The target is the GntR-type helix-turn-helix domain of an uncharacterized transcriptional regulator from Agrobacterium vitis, encoded in the TAR-I ttuE-ttuC' intergenic region. The site centres on a helix with exposed polar and charged side chains, flanked by a hydrophobic patch and by an arginine on the next helix.

Target sequence: AGRVSAAYHAIRNAIRTNVFPPGYQAAEIEIARQLGMSRTPVHEAMARLQEDGLVRILPKKGIIICAL

The binder is an antibody Fv, with its heavy chain (HC) and light chain (LC) each numbered sequentially. It starts as: VH: QVQLVQSGAEVKKPGASVKVSCKASGYTSPLFEDHWVRQAPGQGLEWMGRISTLLNLTKYAPRLQDRVTMTRDTSTSTVYMELSSLRSEDTAVYYCAREESSRYDYWGQGTTVTVSS VL: DVVMTQSPLSLPVTLGQPASISCKSSQSLDFDDDYTMLNWFQQRPGQSPRRLIYEASNRDSGVPDRFSGSGSGTDFTLKISRVEAEDVGVYYCMQDLQGIGTFGQGTRLEIK

Predicted structure:
Amino acid sequence: AGRVSAAYHAIRNAIRTNVFPPGYQAAEIEIARQLGMSRTPVHEAMARLQEDGLVRILPKKGIIICAL
Amino acid sequence: QVQLVQSGAEVKKPGASVKVSCKASGYTSPLFEDHWVRQAPGQGLEWMGRISTLLNLTKYAPRLQDRVTMTRDTSTSTVYMELSSLRSEDTAVYYCAREESSRYDYWGQGTTVTVSS
Amino acid sequence: DVVMTQSPLSLPVTLGQPASISCKSSQSLDFDDDYTMLNWFQQRPGQSPRRLIYEASNRDSGVPDRFSGSGSGTDFTLKISRVEAEDVGVYYCMQDLQGIGTFGQGTRLEIK
Repeated sequence: AGRVSAAYHAIRNAIRTNVFPPGYQAAEIEIARQLGMSRTPVHEAMARLQEDGLVRILPKKGIIICAL
Repeated sequence: QVQLVQSGAEVKKPGASVKVSCKASGYTSPLFEDHWVRQAPGQGLEWMGRISTLLNLTKYAPRLQDRVTMTRDTSTSTVYMELSSLRSEDTAVYYCAREESSRYDYWGQGTTVTVSS
Repeated sequence: DVVMTQSPLSLPVTLGQPASISCKSSQSLDFDDDYTMLNWFQQRPGQSPRRLIYEASNRDSGVPDRFSGSGSGTDFTLKISRVEAEDVGVYYCMQDLQGIGTFGQGTRLEIK
């Protein structure tokens, strides 16, 4: 719960501040390692970001940042 | 093609501090980690620490964590490593390295730090 | 406190012959079922290090295919199928599990 929320907000902030620009492909494993988390809470955060229309999940790879 | 250029050689006395800079230029992926690695004369590589792009999280080698600080200045694309309370065994070449998206690896040219009385 | 142990520490090899370097860790380096956090680095004389292999078996861009990495858990191997003159240098394994890195002692490869 806390880890999923932390991952969600870290990625969302990166998108909002254009650190992750539209079209960028971010690897799930790298996000997990940078946040000091397993891949599970990161994947759940990615699913929430996809529901919000901010990213699209690339199976077995990570996410691609959607155009705003 | 990222290039990492480090600050010049330093000569320090025991008990002082040193701050080495590492400036990145060229295309840079948004997701990367910067590492510092040192090598004493005739010795192997010693990992010192890393700083991530997400949240600027730092992790340091336990042997050094009381004395090392790593920071990033995003406006100048520069990462810094500061080592305090220097001892003669801190004499080494200090390298910065950037790992981009787990697939690309870039290294600076090294900075010689000599600690002598 | 992950300890990385390389063998041999000195490896004289005849040009054109294979070389093999072993690296053992005191703990499993498996991050999960899909990823193992073991890297191999090369340092040629007078140069900065460069990474050859990441995640135990993936070659970095521009690394010749004569270099290969294998292993999981605690036992890892770097192989060079045919040693060339430019392969002279020191080779290091490095674990990167949980954000704290540790290098092995290094293996000096020399042409005999």

All structures and outcomes here are computed predictions, and none has been confirmed by experiment.

In the starting design, the first two HC loops surround target Gln34 and lay proline and leucine side chains against target Phe20, Tyr24 and Leu35. The LC covers target Ile29 and pairs aspartates with target Arg33 and Arg39. Each mutant is built on and compared with the best design so far, called the reference.

HC Glu33Gln is predicted to improve binding. The glutamate, in CDR-H1, rests against target Gln34 with its negative charge close to that of target Glu30. Glutamine keeps the packing and donates a hydrogen bond to Glu30. Elsewhere, HC Ser29 gains a hydrogen bond to target Tyr24, and HC Glu99 a salt bridge to target Arg33. Relief of repulsion may help in this background, though the gain could also come from those surrounding adjustments. This mutant becomes the reference.

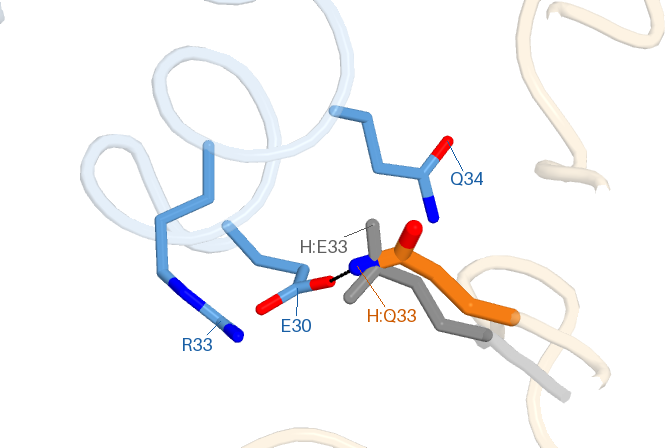
HC Glu33Gln, with the old side chain in gray, the new one in orange, and target Glu30, Arg33 and Gln34 in blue. These views use one predicted model apiece and draw its polar contacts as dashes; the discussion ignores those that don't recur across predictions.

LC Asp34Glu leaves computed binding about where it was. Both acids lie against target Arg39 from CDR-L1 and form a salt bridge with it, so the extra methylene appears tolerable when the charge is preserved. Some HC contacts shift without net benefit, and the aspartate stays.

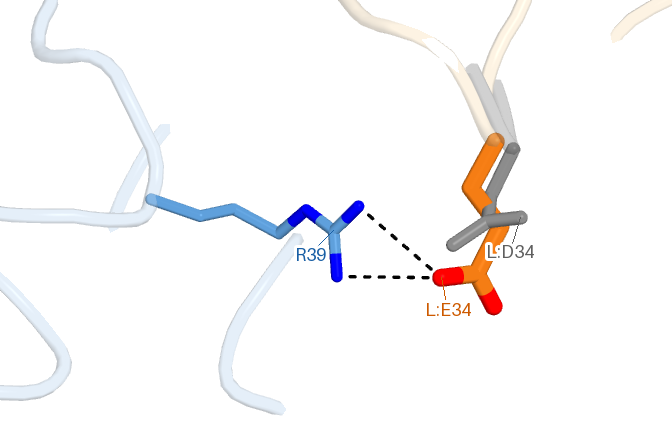
LC Asp34Glu beside target Arg39.

With LC Asp34Trp, computed binding goes down sharply. The indole lies against target Glu28 and Arg39, but the salt bridge is gone, and HC Leu54 loses touch with target Phe20 and Ile31. Since glutamate is tolerated here, the likely lesson is that Arg39 needs a countercharge, although the bulk of tryptophan may add to the cost. The substitution is dropped.

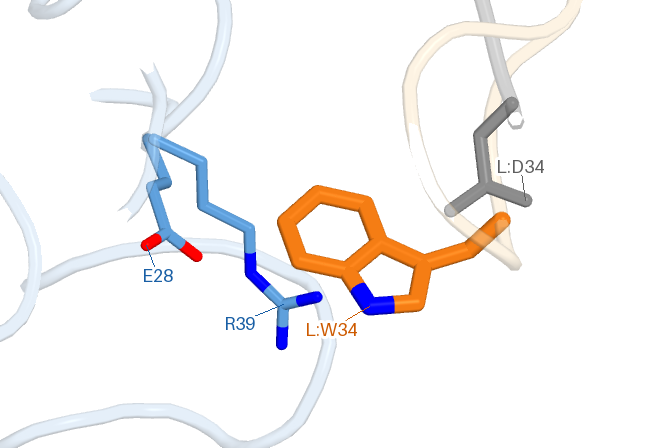
LC Asp34Trp with target Glu28 and Arg39.

HC Thr53Ser scores above the reference. This CDR-H2 threonine has a backbone hydrogen bond with target Gln34, whereas serine bonds to it through the side chain. The neighbouring HC Leu54 gives up a contact with target Ile31. Threonine and serine both offer a hydroxyl, so the advantage may lie in how the loop settles without the methyl branch. Serine is carried forward.

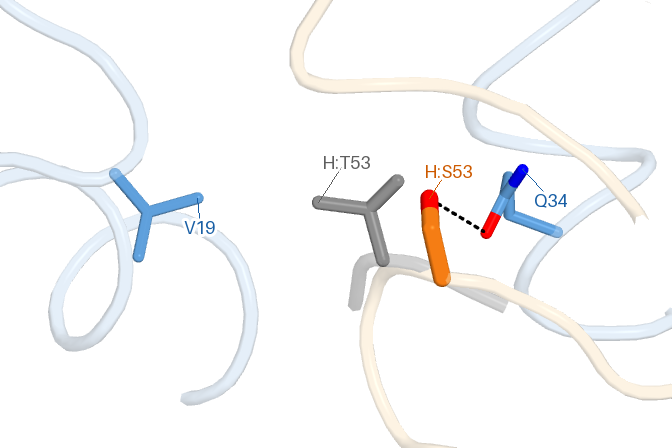
HC Thr53Ser with target Val19 and Gln34.

LC Ile100Thr makes no appreciable difference to predicted binding. Neither the hydrophobic isoleucine nor the smaller, polar threonine holds a lasting contact with the target from this CDR-L3 position, which probably explains the indifference. The reference stands.

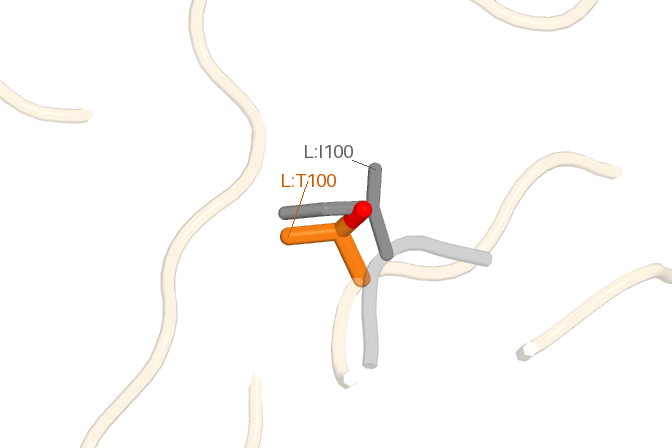
LC Ile100Thr, with no target residue near enough to show.

HC Glu99Trp scores level with the reference. The CDR-H3 glutamate's salt bridge to target Arg33 disappears, and tryptophan finds no stable partner on the target. However, Arg33 picks up packing from LC Phe31 and backbone hydrogen bonds from LC Asp96 and Leu97. These may offset both the missing bridge and some lost CDR-H2 contacts. Glutamate is retained.

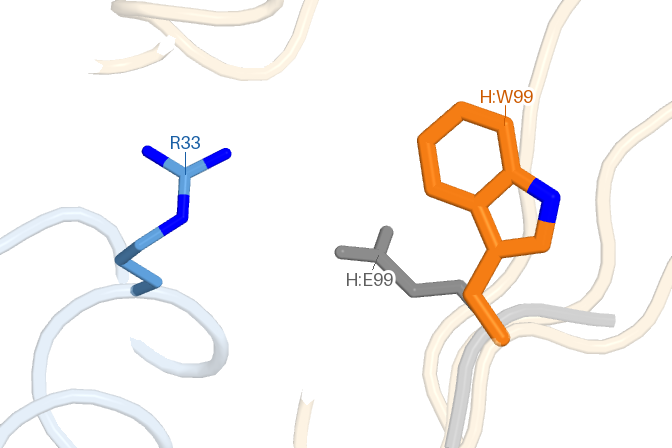
HC Glu99Trp near target Arg33.

LC Asp32Asn is predicted to impair binding severely. Asparagine is nearly the same shape as aspartate and still touches target Arg39, but as a neutral amide it cannot make the salt bridge. LC Tyr35 also comes away from Arg39, and LC Met37 from target Ile29. So large a loss from so small a change suggests that the charge itself holds CDR-L1 in place. The reference keeps its aspartate.

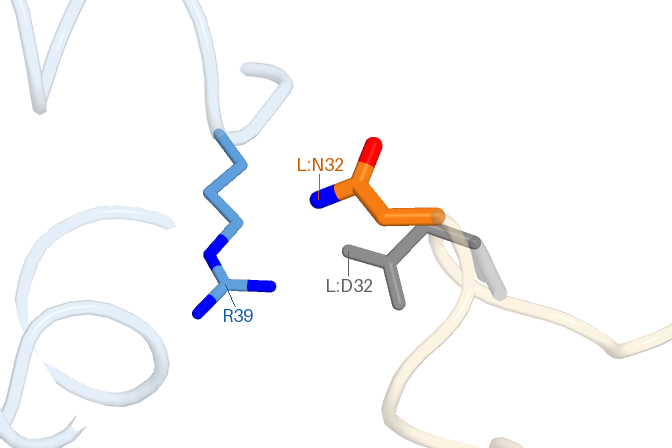
LC Asp32Asn next to target Arg39.

Computed binding holds steady with HC Ser101Lys. The CDR-H3 serine only grazes target Glu30, while lysine reaches far enough to lie against it. That also brings a positive charge near target Arg33, and HC Leu31 loses its own contact with Glu30. Gains and costs plausibly cancel, and the lysine is not adopted.

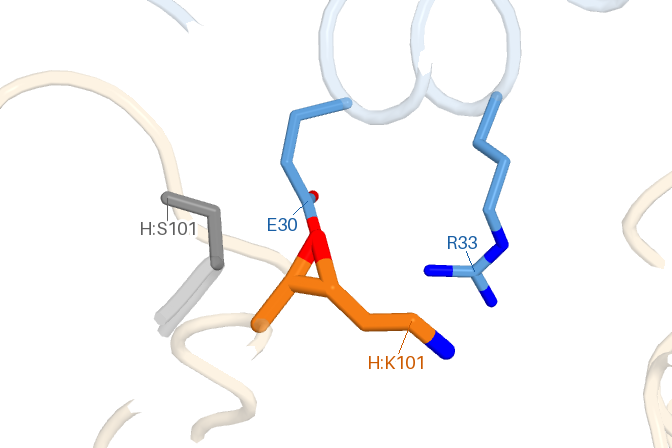
HC Ser101Lys with target Glu30 and Arg33.

HC Gln33Asn scores about the same as the reference. Where glutamine leans on target Gln34, the shorter amide forms a hydrogen bond with it. HC Ser53 loses its bond to the same residue, and HC Ser102 replaces HC Leu31 against target Glu30. Contacts seem to be redistributed more than added, and glutamine remains.

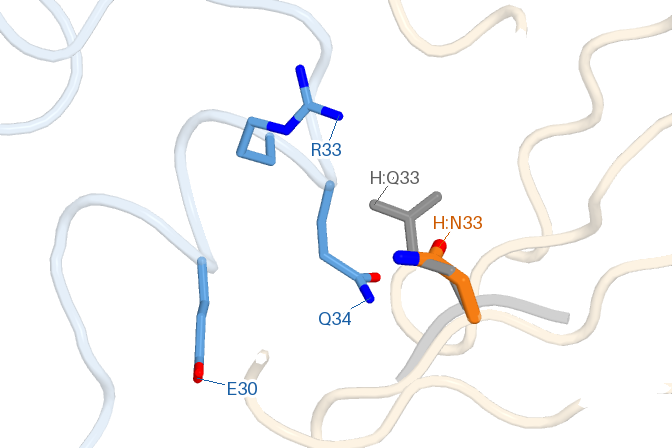
HC Gln33Asn among target Glu30, Arg33 and Gln34.

HC Ser101Arg has little effect on predicted binding. Like lysine, arginine turns a glancing contact with target Glu30 into packing, without forming a salt bridge. HC Gln33 gains a hydrogen bond to Glu30, but HC Ser53 lets go of target Gln34 and HC Leu55 of target Ala10. Neither long basic side chain offers an advantage, so serine stays.

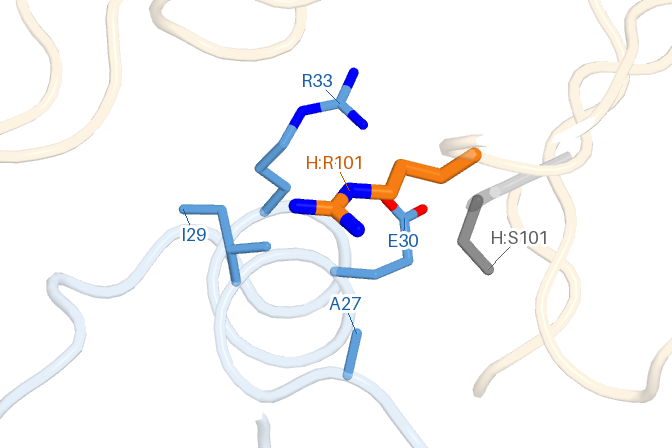
HC Ser101Arg with target Ala27, Ile29, Glu30 and Arg33.

HC Gln33Glu, which restores the starting residue, leaves computed binding essentially unchanged. Glutamate now hydrogen-bonds to target Gln34 in place of the glutamine's packing. Target Arg33 loses its salt bridge with HC Glu99 but gains backbone hydrogen bonds from LC Asp96 and Leu97. The earlier preference for glutamine does not reappear with HC Ser53 present, so it may depend on context, and charge repulsion alone is an insufficient explanation. The reference keeps glutamine.

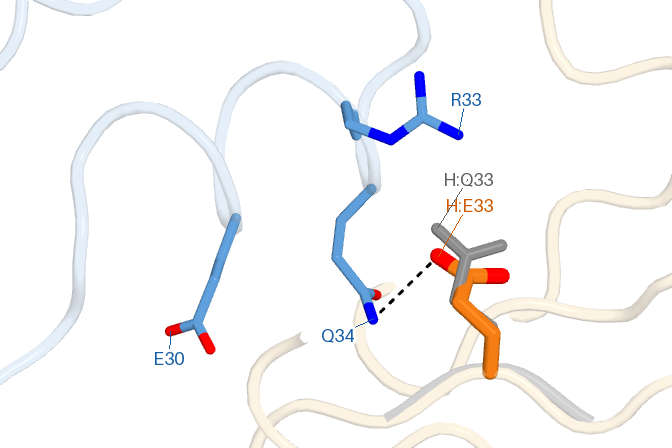
HC Gln33Glu alongside target Glu30, Arg33 and Gln34.

HC Leu54Thr scores far below the reference. The CDR-H2 leucine sits against target Gln34 and Leu35 and makes a backbone hydrogen bond to Gln34. The mutant cannot be placed reliably on the target, so its contacts are unknown. A reasonable inference is that short, polar, beta-branched threonine cannot cover the hydrophobic surface that leucine reaches. Leucine is kept.

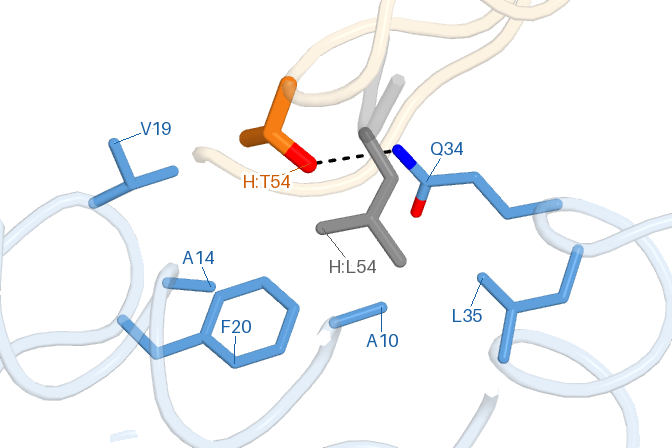
HC Leu54Thr with target Ala10, Ala14, Val19, Phe20, Gln34 and Leu35.

With LC Asp60Ala, computed binding goes up slightly. The substitution removes a negative charge at the end of CDR-L2, where neither residue engages the target consistently, so the contacts do not explain this small gain. The alanine joins the reference.

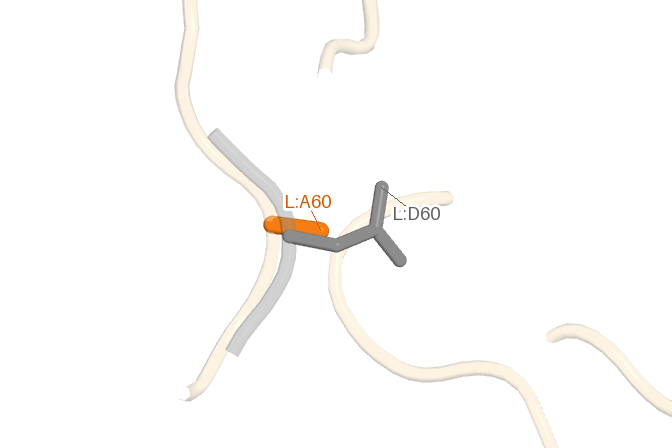
LC Asp60Ala, with no target residue within drawing range.

LC Ile100Thr, tried on this new reference, is again neutral for predicted binding. Neither side chain settles against the target, and the agreement between backgrounds suggests that this position contributes little to recognition. Isoleucine remains.

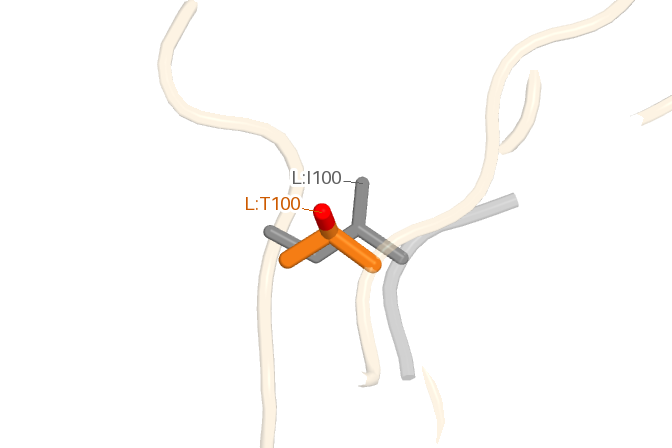
LC Ile100Thr, with no part of the target close enough to appear.

HC Gln33Tyr is predicted to impair binding. Glutamine touches only target Gln34, whereas tyrosine lies across target Arg33 and Gln34 and hydrogen-bonds to their backbone. Around it, HC Leu54 and Leu55 find new hydrophobic contacts, but the hydrogen bonds from HC Ser29 to target Tyr24 and from HC Ser53 to Gln34 are lost. HC Arg50 also ends up near the similarly charged Arg33. The ring may win its own contacts at the expense of its neighbours' fit, and it is not kept.

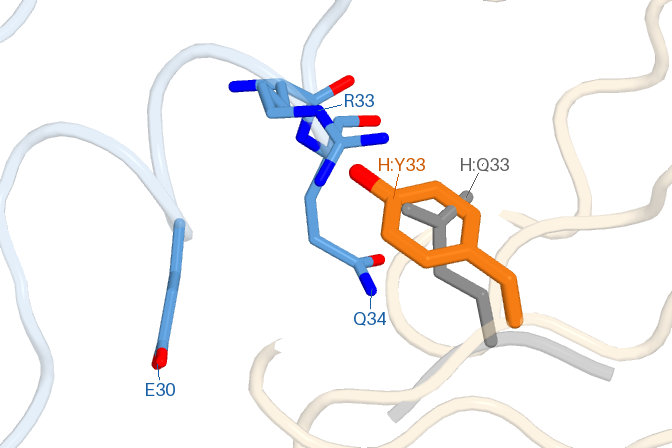
HC Gln33Tyr with target Glu30, Arg33 and Gln34.

Computed binding goes down with HC Ser53Thr, a return to the starting residue. Threonine keeps the hydrogen bond to target Gln34 and adds a backbone one, so a shortage of bonds to Gln34 is unlikely to be the cause. HC Leu54 gains contact with target Phe20 and Ile31, while HC Pro30 leaves target Val19 and Phe20 and HC Ser29 loses target Tyr24. The methyl group may shift how the two loops share the hydrophobic patch, to the cost of CDR-H1. Serine, favored in both directions, stays.

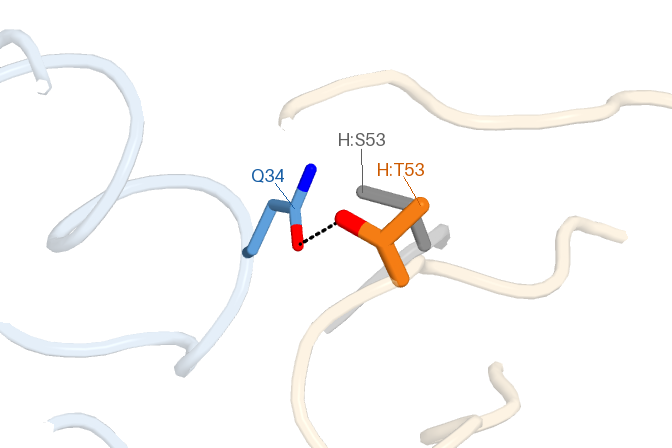
HC Ser53Thr beside target Gln34.

HC Asp105Ala scores below the reference. Neither residue has a persistent target contact from this position at the base of CDR-H3. In the mutant, HC Ser102 gains hydrogen bonds to target Glu30, but LC Glu55 comes close to that same acid and LC Met37 parts from target Ile29. The effect is presumably indirect, perhaps through the shape of the loop. Aspartate is retained.

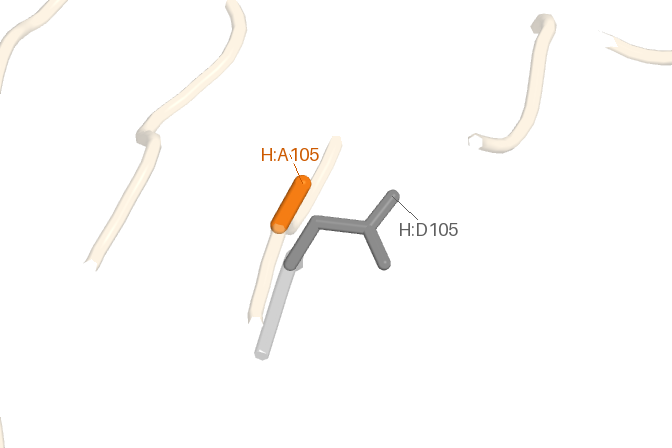
HC Asp105Ala, with no target residue close enough to draw.

HC Glu99Trp, repeated on the current reference, does not noticeably move computed binding. Here the glutamate forms a salt bridge with target Arg33 but also sits near the negative charge of target Glu30. Tryptophan holds on to neither, so an attraction and a repulsion vanish together and may roughly balance. The reference is unchanged.

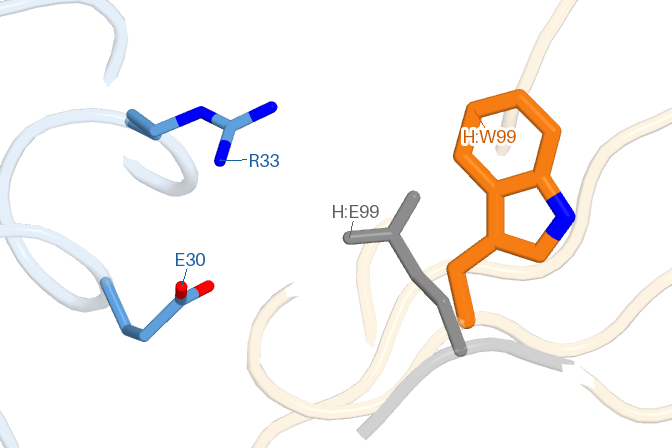
HC Glu99Trp with target Glu30 and Arg33.

The best design overall carries HC Glu33Gln, HC Thr53Ser and LC Asp60Ala. It scores far above the starting design, and its interface is predicted with confidence.

Final sequence: VH: QVQLVQSGAEVKKPGASVKVSCKASGYTSPLFQDHWVRQAPGQGLEWMGRISSLLNLTKYAPRLQDRVTMTRDTSTSTVYMELSSLRSEDTAVYYCAREESSRYDYWGQGTTVTVSS VL: DVVMTQSPLSLPVTLGQPASISCKSSQSLDFDDDYTMLNWFQQRPGQSPRRLIYEASNRASGVPDRFSGSGSGTDFTLKISRVEAEDVGVYYCMQDLQGIGTFGQGTRLEIK

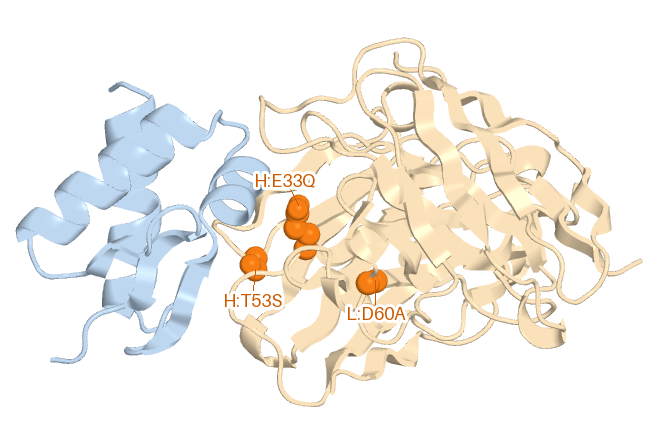
The whole final complex, with the target in pale blue, the binder in pale orange and the side chains that differ from the start as orange spheres.

Against this target, the predictions favor a pair of acids facing target Arg39. LC position 32 needs its negative charge, since even asparagine is very costly, and LC position 34 accepts aspartate or glutamate but not tryptophan. Beside them, LC Phe31, Tyr35 and Met37 cover target Ile29, and LC Asp96 pairs with target Arg33, although no substitution tests these residues.

Around target Gln34 and Leu35, the predictions favor a hydrophobic leucine at HC 54 and a small serine at HC 53, with threonine to be avoided at both. HC 33 suits a moderately sized polar residue: glutamine is retained, asparagine and glutamate match it once HC Ser53 is present, and bulky tyrosine falls short despite making more contacts. The hold of HC Ser29, Pro30 and Leu31 on the patch formed by target Val19, Phe20 and Tyr24 also looks worth preserving.

Near target Glu30 and Arg33, where opposite charges sit close together, neither a basic side chain at HC 101 nor tryptophan at HC 99 brings a predicted benefit. Away from direct contact, the predictions mildly prefer alanine at LC 60 and favor leaving HC Asp105 in place.